# Immunity Protein Imm1: Design Review of a 63-Residue Minibinder

The target is Immunity protein Imm1 from Gammaproteobacteria.

Target sequence: MNTILGGYILDADSVRQQLPAVFDPNYSTIMNVLSSLKEANGVIGLRCQPEPEAGPYELMLYSDDGNFLLMLNEFDEDGDSSVRSINKSGSDSSLISILGDLYSAKSITRDFQLVCSIFKAFAATGNVSELLMN

Starting binder, the first reference: EWRLKNDGKRYTARLVGPNKIVVVDDDDEDDAIVFYLSDDDDDDDPFSIRSLLGKILYLLRDR

Predicted starting complex, target first:
Amino acid sequence: MNTILGGYILDADSVRQQLPAVFDPNYSTIMNVLSSLKEANGVIGLRCQPEPEAGPYELMLYSDDGNFLLMLNEFDEDGDSSVRSINKSGSDSSLISILGDLYSAKSITRDFQLVCSIFKAFAATGNVSELLMN
Amino acid sequence: EWRLKNDGKRYTARLVGPNKIVVVDDDDEDDAIVFYLSDDDDDDDPFSIRSLLGKILYLLRDR
Repeated sequence: MNTILGGYILDADSVRQQLPAVFDPNYSTIMNVLSSLKEANGVIGLRCQPEPEAGPYELMLYSDDGNFLLMLNEFDEDGDSSVRSINKSGSDSSLISILGDLYSAKSITRDFQLVCSIFKAFAATGNVSELLMN
Repeated sequence: EWRLKNDGKRYTARLVGPNKIVVVDDDDEDDAIVFYLSDDDDDDDPFSIRSLLGKILYLLRDR
């Protein structure tokens, strides 16, 4: 599986600082790049290149004020795109702002180690457990 | 043009002009949703269009 890691970090003036694209990153590189959003706002993505005919092809992290939103884009067996996210049962229905847009609190985690585990799973297998993202 | 699916419903997303995407429910052409690309789109960012499709799909889940 070949992938591209990229994204951006927002500096203190909210100016986008583009991360260099990394082709076929190892786990250490992925974890180091993810750590830049532990305490900062921004976006990191890991995308399959080439895209598979079916299944997950792109994992995105959006980080804002210690709130983490993960989106896993995938093709179904008919070739249509859909998205999976974290889905906490029993969560309140409140909205949380991530980088200027509102999202359900049930889709958001503050657990950075969970974020790392999800990126590791995607990098290792090309997928994430449906128990974690659905 | 991109084919999207949420909860058994199919949508077609098209780029219209330089800065907006129109999303149409394939079964209800009159109910179009418009999404605008922001001024901070980055031509060097390989994720810009794909990340927007994910956000569109997420928002469709809440309709």

Everything below is computed, not measured: the structures are modelled, and the outcomes are predictions of binding taken from how a model scores the interface.

## Glu29Pro with Asp42Ala

Both mutations sit in binder loops. Glu29 has no steady contact with the target, and Asp42 only grazes the target's Arg16 and Gln18. Think of Glu29Pro with Asp42Ala as a neutral edit for predicted binding; the reference stays as it is. Neither Pro29 nor Ala42 makes a steady contact. With so little at stake at either position beforehand, a flat result is unsurprising.

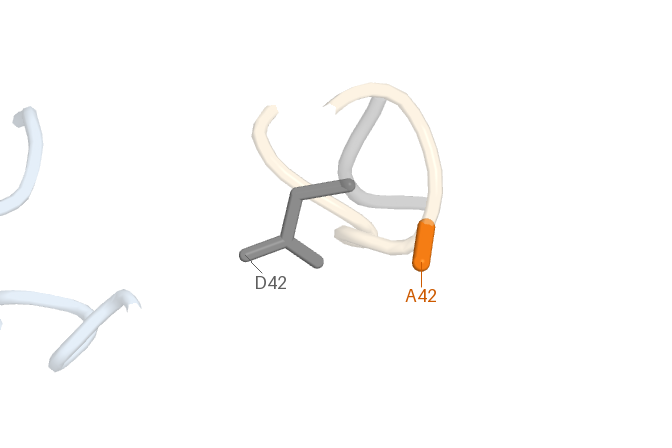
Asp42Ala, old side chain in gray and new one in orange; target residues are shown in blue in these close-ups, but none is near enough to be drawn here. In every panel, a dashed line is a polar contact in that particular model; the text follows the consensus of the predictions, so the two can differ.

## Tyr58Met

Tyr58 is on the binder's helix. It packs against the target's Met71, Tyr103 and Ser107, and hydrogen-bonds to Ser107 and to the backbone of Ser104. If Tyr58Met goes ahead, the reference is predicted to be outperformed as a binder of the target, so Met58 is carried forward. Met58 gives up both hydrogen bonds but packs on Met71, Val83, Ser85 and Tyr103. Nearby, the binder's Ser51 now bonds to Glu58, Asp62 bonds to the backbone of Ser104, and Leu59 packs on Tyr103. A flexible, nonpolar side chain probably suits this largely greasy patch better.

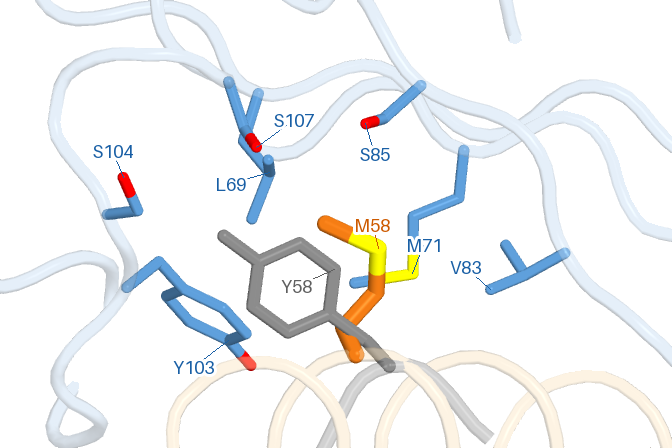
Tyr58Met beside the target's Leu69, Met71, Val83, Ser85, Tyr103, Ser104 and Ser107.

## Asp41Glu with Arg61Ala

Asp41, in a binder loop, forms a salt bridge with the target's Arg16. Arg61, near the end of the helix, hydrogen-bonds to Ser85. By the model's reckoning, the Asp41Glu, Arg61Ala variant is a weaker binder than the reference, which stands. Neither new residue holds a steady contact. Glu41 keeps the charge but not the salt bridge, and Ala61 has no polar group to offer Ser85. Either loss could contribute, and the pair doesn't separate them.

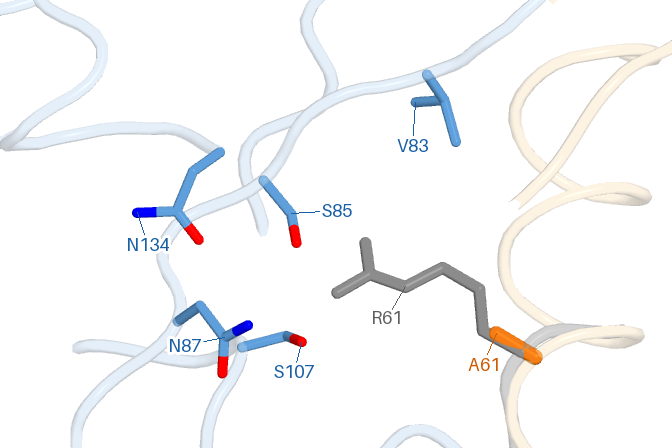
Arg61Ala beside the target's Val83, Ser85, Asn87, Ser107 and Asn134.

## Leu57Ala

Leu57, on the helix, packs against the target's Ser81, Ser82 and Val83. Note: Leu57Ala is expected to weaken the complex with the target, and the reference is kept. Ala57 reaches only Val83, and the salt bridge between the binder's Lys5 and the target's Asp78 disappears as well. As this is a single mutation, the drop belongs to position 57, most likely because the smaller side chain covers less of the target.

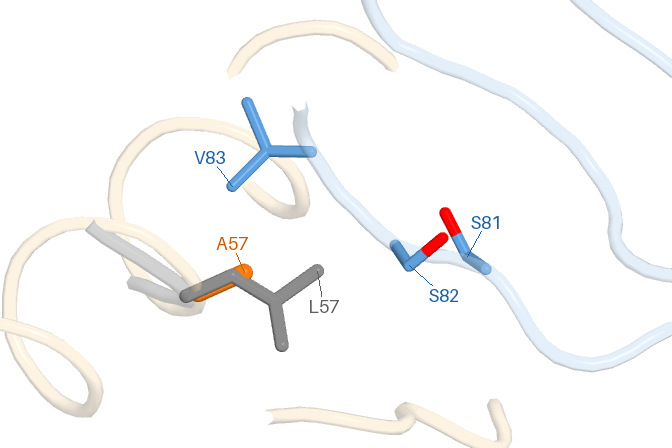
Leu57Ala beside the target's Ser81, Ser82 and Val83.

## Leu4Met with Met58Tyr

Leu4, on the binder's first strand, lightly touches the target's Asp80 and Ser81. Met58 packs on Met71, Val83, Ser85 and Tyr103. Think of Leu4Met with Met58Tyr as a steep downgrade to predicted binding; the reference is unchanged. Met4 touches the same two residues as lightly as Leu4 did. Tyr58 regains its hydrogen bonds to Ser107 and the backbone of Ser104, but loses Val83, and the neighboring contacts of Ser51, Leu59 and Asp62 go too. The earlier single swap at 58 also favors Met over Tyr; how much Met4 adds to the fall is unknown.

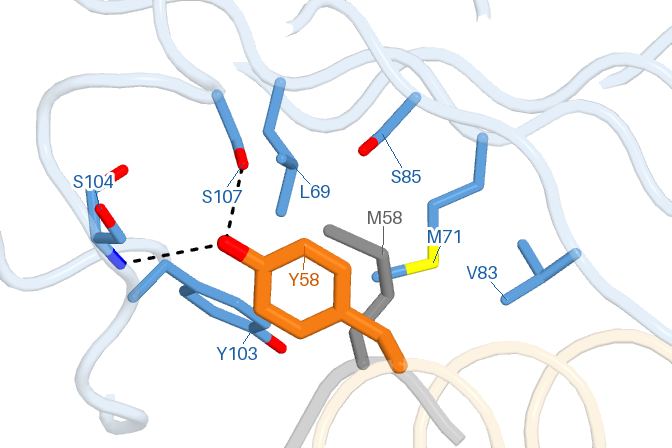
Met58Tyr beside the target's Leu69, Met71, Val83, Ser85, Tyr103, Ser104 and Ser107.

## Leu4Ala

Here Leu4, with its light touch on Asp80 and Ser81, is changed alone. If Leu4Ala goes ahead, the reference is predicted to remain the better binder of the target, and it does stay in place. Yet Ala4 packs on Ser81, and other binder residues gain contacts: Asp44 through its backbone to Gln18, Leu53 on Ser81, and Arg61 to the backbone of Val83. The contacts don't explain this loss.

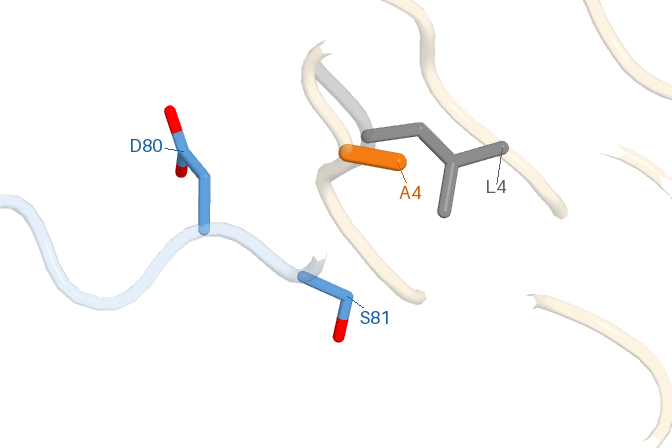
Leu4Ala beside the target's Asp80 and Ser81.

## Arg50Tyr with Arg61Val

Arg50, on the helix, packs on the target's Glu51, Tyr57 and Phe75 and forms a salt bridge with Glu51. Arg61 hydrogen-bonds to Ser85. By the model's reckoning, the Arg50Tyr, Arg61Val variant is a weaker binder than the reference, which is retained. Tyr50 keeps the packing and adds Ser81, but it has no positive charge for Glu51. Val61 makes no steady contact, and Lys5 loses its salt bridge with Asp78. Lost polar and charged contacts fit the decline, though the two mutations can't be told apart.

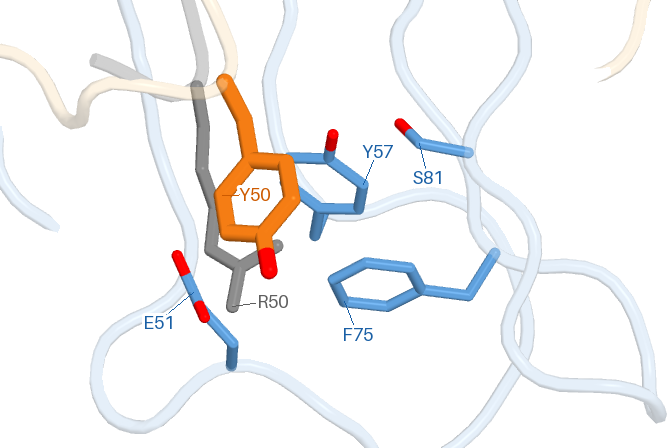
Arg50Tyr beside the target's Glu51, Tyr57, Phe75 and Ser81.

## Met58Ile

Met58 packs on the target's Met71, Val83, Ser85 and Tyr103. Note: Met58Ile is expected to weaken the complex with the target, so Met58 stays in the reference. Ile58 still packs on Met71, Val83 and Tyr103 but loses Ser85. Both side chains are nonpolar, so the likelier difference is shape: Ile is shorter and branched, and seems to fill this site less well.

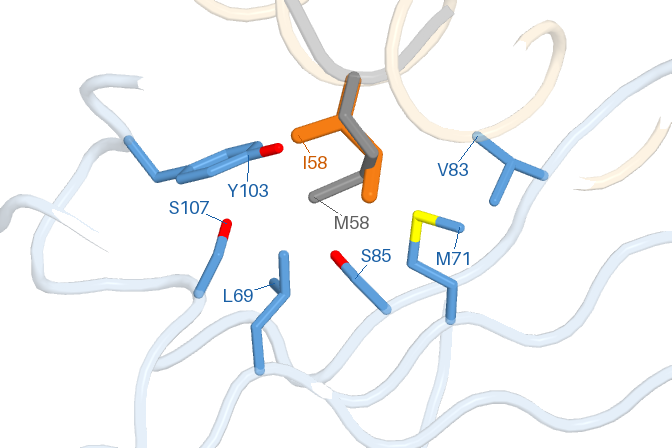
Met58Ile beside the target's Leu69, Met71, Val83, Ser85, Tyr103 and Ser107.

## Arg50Tyr with Gly54Thr

Arg50 again gives up its salt bridge with Glu51, along with its packing on Glu51, Tyr57 and Phe75. Gly54, on the same helix, lies lightly against the target's Met71, Asn73 and Val83. Think of Arg50Tyr with Gly54Thr as a severe downgrade to predicted binding; the reference holds. The model no longer places the binder with confidence, so there are no new contacts to interpret. Adding a side chain where Gly sits close to the target may cause crowding, but Arg50Tyr is also present.

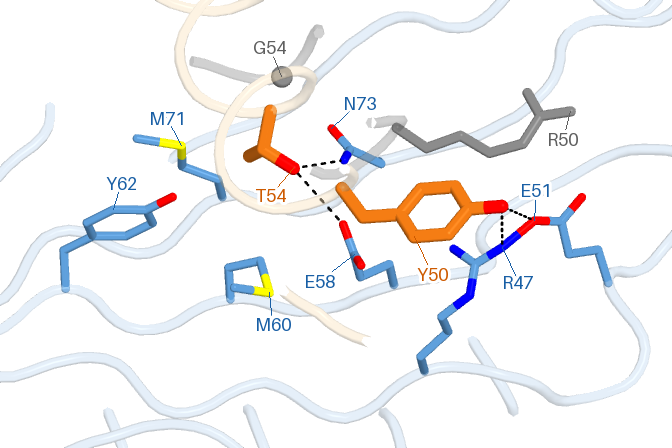
Arg50Tyr with Gly54Thr beside the target's Arg47, Glu51, Glu58, Met60, Tyr62, Met71 and Asn73.

## Leu4His with Ser48Glu

Leu4 lightly touches Asp80 and Ser81 from the first strand, while Ser48, on the helix, brushes the target's Arg47. If Leu4His with Ser48Glu goes ahead, the reference is predicted to be much the better binder of the target, and it is kept. The modelled pose is too uncertain to read contacts from. His4 replaces a nonpolar side chain with a polar one, which may matter, but the pair leaves the cause open.

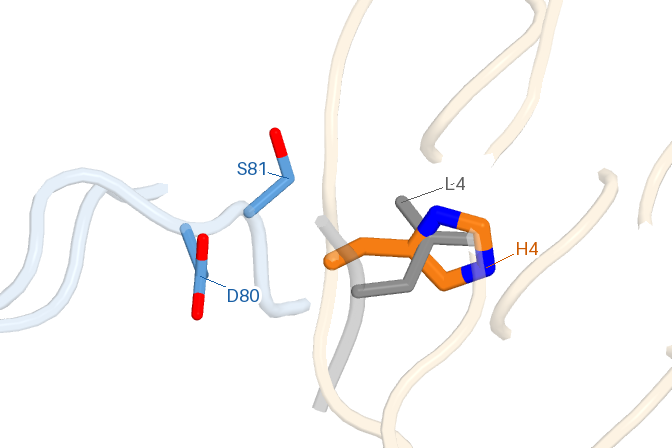
Leu4His beside the target's Asp80 and Ser81.

## Arg3Asp

Arg3, on the first strand, packs on the target's Asp80, forms a salt bridge with it, and pairs backbone to backbone with Ser81. By the model's reckoning, the Arg3Asp variant is a weaker binder than the reference, which remains. The backbone pairing with Ser81 survives, but Asp3 now places a negative charge near Asp80. Lys5 gains a salt bridge with Asp80, evidently not enough to compensate. Repulsion between like charges is the probable reason.

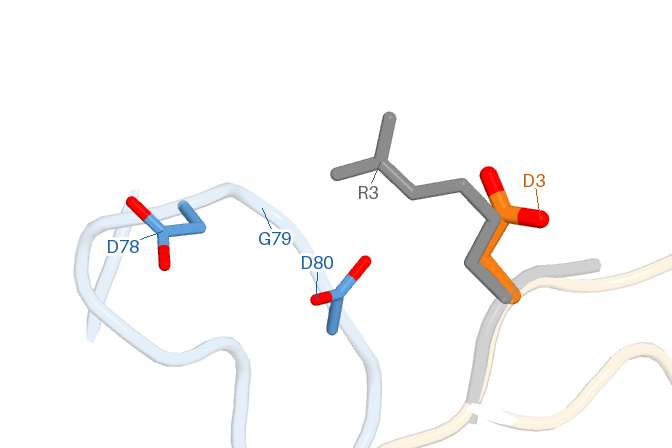
Arg3Asp beside the target's Asp78, Gly79 and Asp80.

## Asp41Asn with Lys55Ser

Asp41 forms its loop salt bridge with Arg16, and Lys55, on the helix, packs on the target's Tyr62 and Met71. Note: Asp41Asn with Lys55Ser is expected to weaken the complex with the target; the reference is not replaced. Asn41 only brushes Arg16, and Ser55 only grazes Tyr62, Met71 and Tyr103. The binder's Asp45 picks up a salt bridge with Arg16, while Lys5 loses the one with Asp78. A neutral residue at 41 and a short one at 55 both plausibly cost something, in unknown shares.

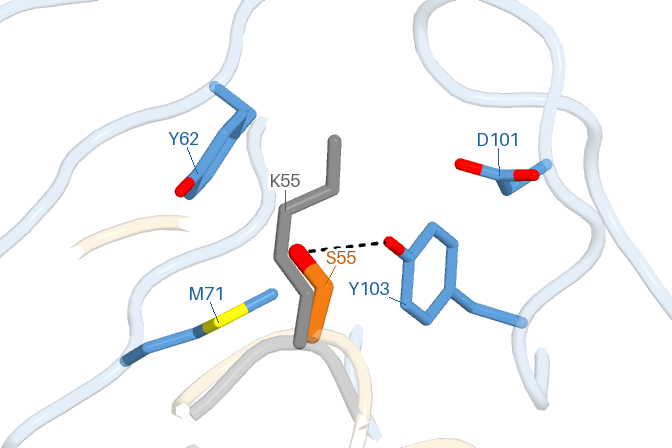
Lys55Ser beside the target's Tyr62, Met71, Asp101 and Tyr103.

## Ser51Thr with Asp62Gln

Both positions are on the helix. Ser51 hydrogen-bonds to the target's Glu58; Asp62 packs on Ser104 and hydrogen-bonds to its backbone. Think of Ser51Thr with Asp62Gln as an upgrade to predicted binding, and both mutations join the reference. Thr51 keeps the bond to Glu58 and also packs on Glu58 and Met60. Gln62 keeps its bond and adds packing on Tyr103. Elsewhere, Asp45 gains a salt bridge with Arg16, and Phe47 trades Gly6 for Tyr8 and Val43. Slightly larger side chains that retain their hydrogen bonds fit the gain, though neither is tested alone.

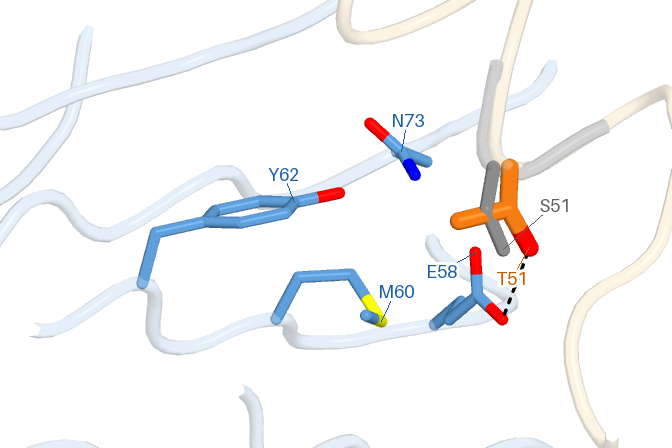
Ser51Thr beside the target's Glu58, Met60, Tyr62 and Asn73.

## Glu1Met with Phe47Ala

Glu1, at the binder's loose start, has no steady contact. Phe47, at the beginning of the helix, packs on the target's Tyr8, Val43 and Met60. If Glu1Met with Phe47Ala goes ahead, the reference is predicted to be outperformed as a binder of the target; both changes are adopted. Met1 still touches nothing steadily, Ala47 packs only on the target's Arg47, and Asp45 loses its salt bridge with Arg16. Fewer contacts accompany a better prediction, so the contacts don't account for it.

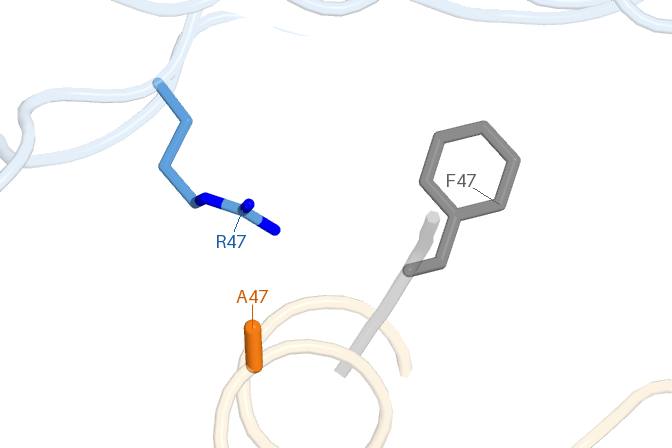
Phe47Ala beside the target's Arg47.

## Gly54Met with Arg61Tyr

Gly54 rests lightly against Met71, Asn73 and Val83. Arg61 now hydrogen-bonds to Ser85 and to the backbone of Val83. By the model's reckoning, the Gly54Met, Arg61Tyr variant is a far weaker binder than the reference, which is left alone. No dependable pose emerges, so the new contacts can't be read. Crowding at 54 is again a reasonable suspicion, but the loss of Arg61 is a rival explanation.

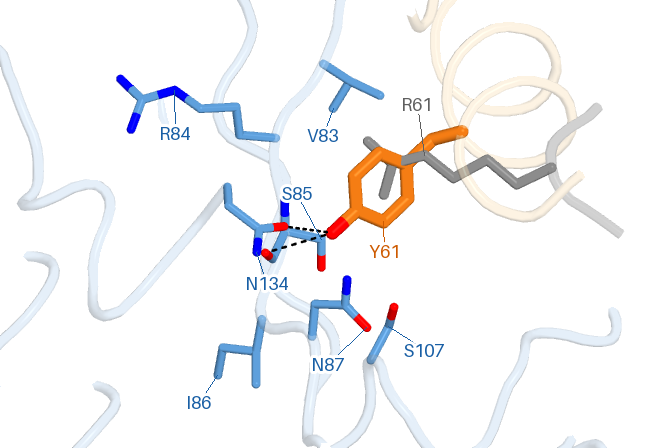
Arg61Tyr beside the target's Val83, Arg84, Ser85, Ile86, Asn87, Ser107 and Asn134.

## Leu57Phe with Arg61Leu

Leu57 packs on Ser82 and Val83, and Arg61 holds its hydrogen bonds to Ser85 and the backbone of Val83. Note: Leu57Phe with Arg61Leu is expected to weaken the complex with the target severely, and the reference persists. The model settles on no trustworthy placement. Phe57 is bulkier and Leu61 can't hydrogen-bond through its side chain; either could be to blame.

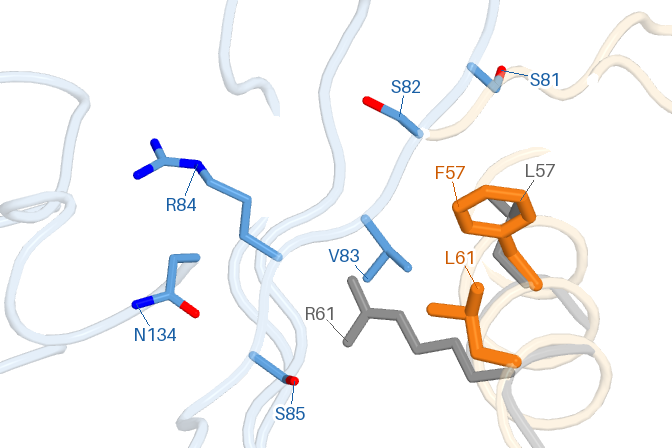
Leu57Phe with Arg61Leu beside the target's Ser81, Ser82, Val83, Arg84, Ser85 and Asn134.

## Leu57Ile with Arg61Ile

The same two residues change, with the same starting contacts: Leu57 on Ser82 and Val83, Arg61 to Ser85 and the backbone of Val83. Think of Leu57Ile with Arg61Ile as a downgrade to predicted binding; the reference keeps both original residues. Ile57 packs on Ser81, Ser82 and Val83, so contact there is not reduced. Ile61 has no steady contact, which makes the lost hydrogen bonds the more visible cost, though not a proven cause.

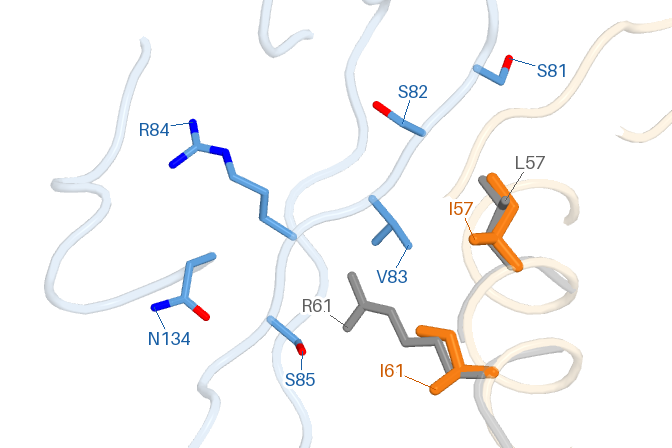
Leu57Ile with Arg61Ile beside the target's Ser81, Ser82, Val83, Arg84, Ser85 and Asn134.

## Glu29Pro with Leu59Lys

Glu29 is the loop residue without a steady contact. Leu59, on the helix, packs on the target's Tyr103. If Glu29Pro with Leu59Lys goes ahead, the reference is predicted to be outperformed as a binder of the target, and both mutations are taken up. Pro29 remains out of contact. Lys59 still packs on Tyr103 and adds a hydrogen bond to the backbone of Leu102. Lys5 also gains a salt bridge with Asp80, Leu57 packs on Ser81, and Arg61 bonds to the backbone of Asn134. The new polar contact at 59 is a likely contributor, but Pro29 can't be excluded.

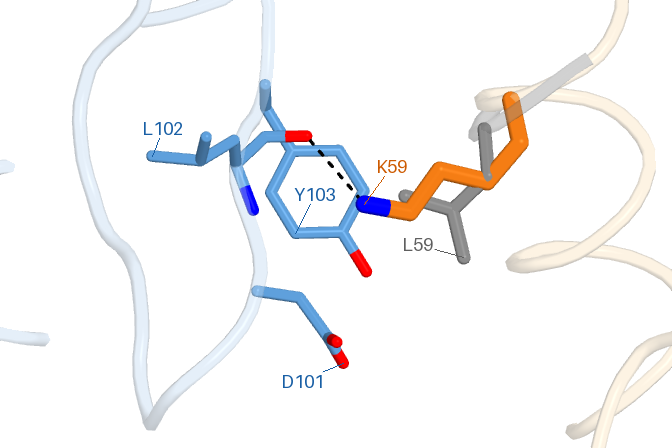
Leu59Lys beside the target's Asp101, Leu102 and Tyr103.

## The final design

This last variant is the overall best, predicted to bind far better than the starting design. It carries Glu1Met, Glu29Pro, Phe47Ala, Ser51Thr, Tyr58Met, Leu59Lys and Asp62Gln.

Final binder: MWRLKNDGKRYTARLVGPNKIVVVDDDDPDDAIVFYLSDDDDDDDPASIRTLLGKILMKLRQR

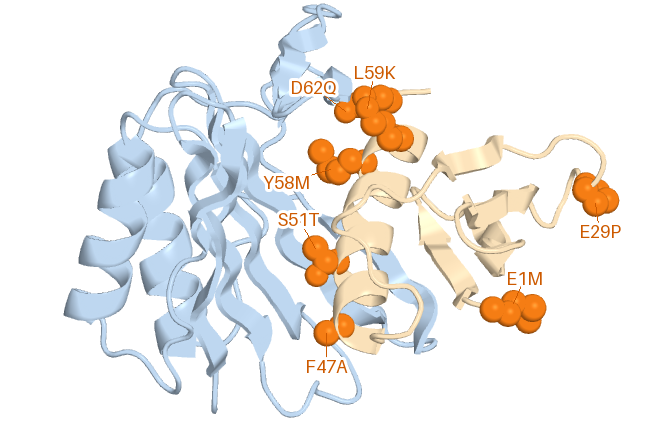
The whole final complex, target in pale blue and binder in pale orange, with side chains that differ from the start as orange spheres.

## What this target wants from a binder

The predictions favor positive charge on the binder's strands, facing the target's acidic Asp76, Asp78 and Asp80. Arg3, Lys5 and Arg10 supply it; only position 3 is tested, where an acid does worse.

On the helix, position 58 has the clearest preference: Met is favored over both Tyr and Ile against Met71, Val83, Ser85 and Tyr103. At 57, keep Leu. Ala alone is worse, while Phe and Ile fail only alongside changes at 61. Keep Arg61 too: Ala, Val, Tyr, Leu and Ile all accompany losses, though never as single mutations.

Arg50 suits Glu51, and Lys55 suits the Tyr62 and Met71 patch, but their replacements are tested only in pairs. Thr51, Lys59 and Gln62 combine packing with hydrogen bonds and look worth keeping, with the same caution. Gly54 is best left without a side chain, since Thr and Met both coincide with a lost pose. Leu4 deserves to stay even though its contacts are slight: Ala alone is worse, for reasons the contacts don't show. In the loop, Asp41 is the safer choice near Arg16, as Glu and Asn both appear in weaker variants.

Above all, avoid negative charge beside the target's aspartates, added bulk at 54, and the loss of Arg61. More contacts don't guarantee a better prediction, as Phe47Ala, paired with Glu1Met, shows.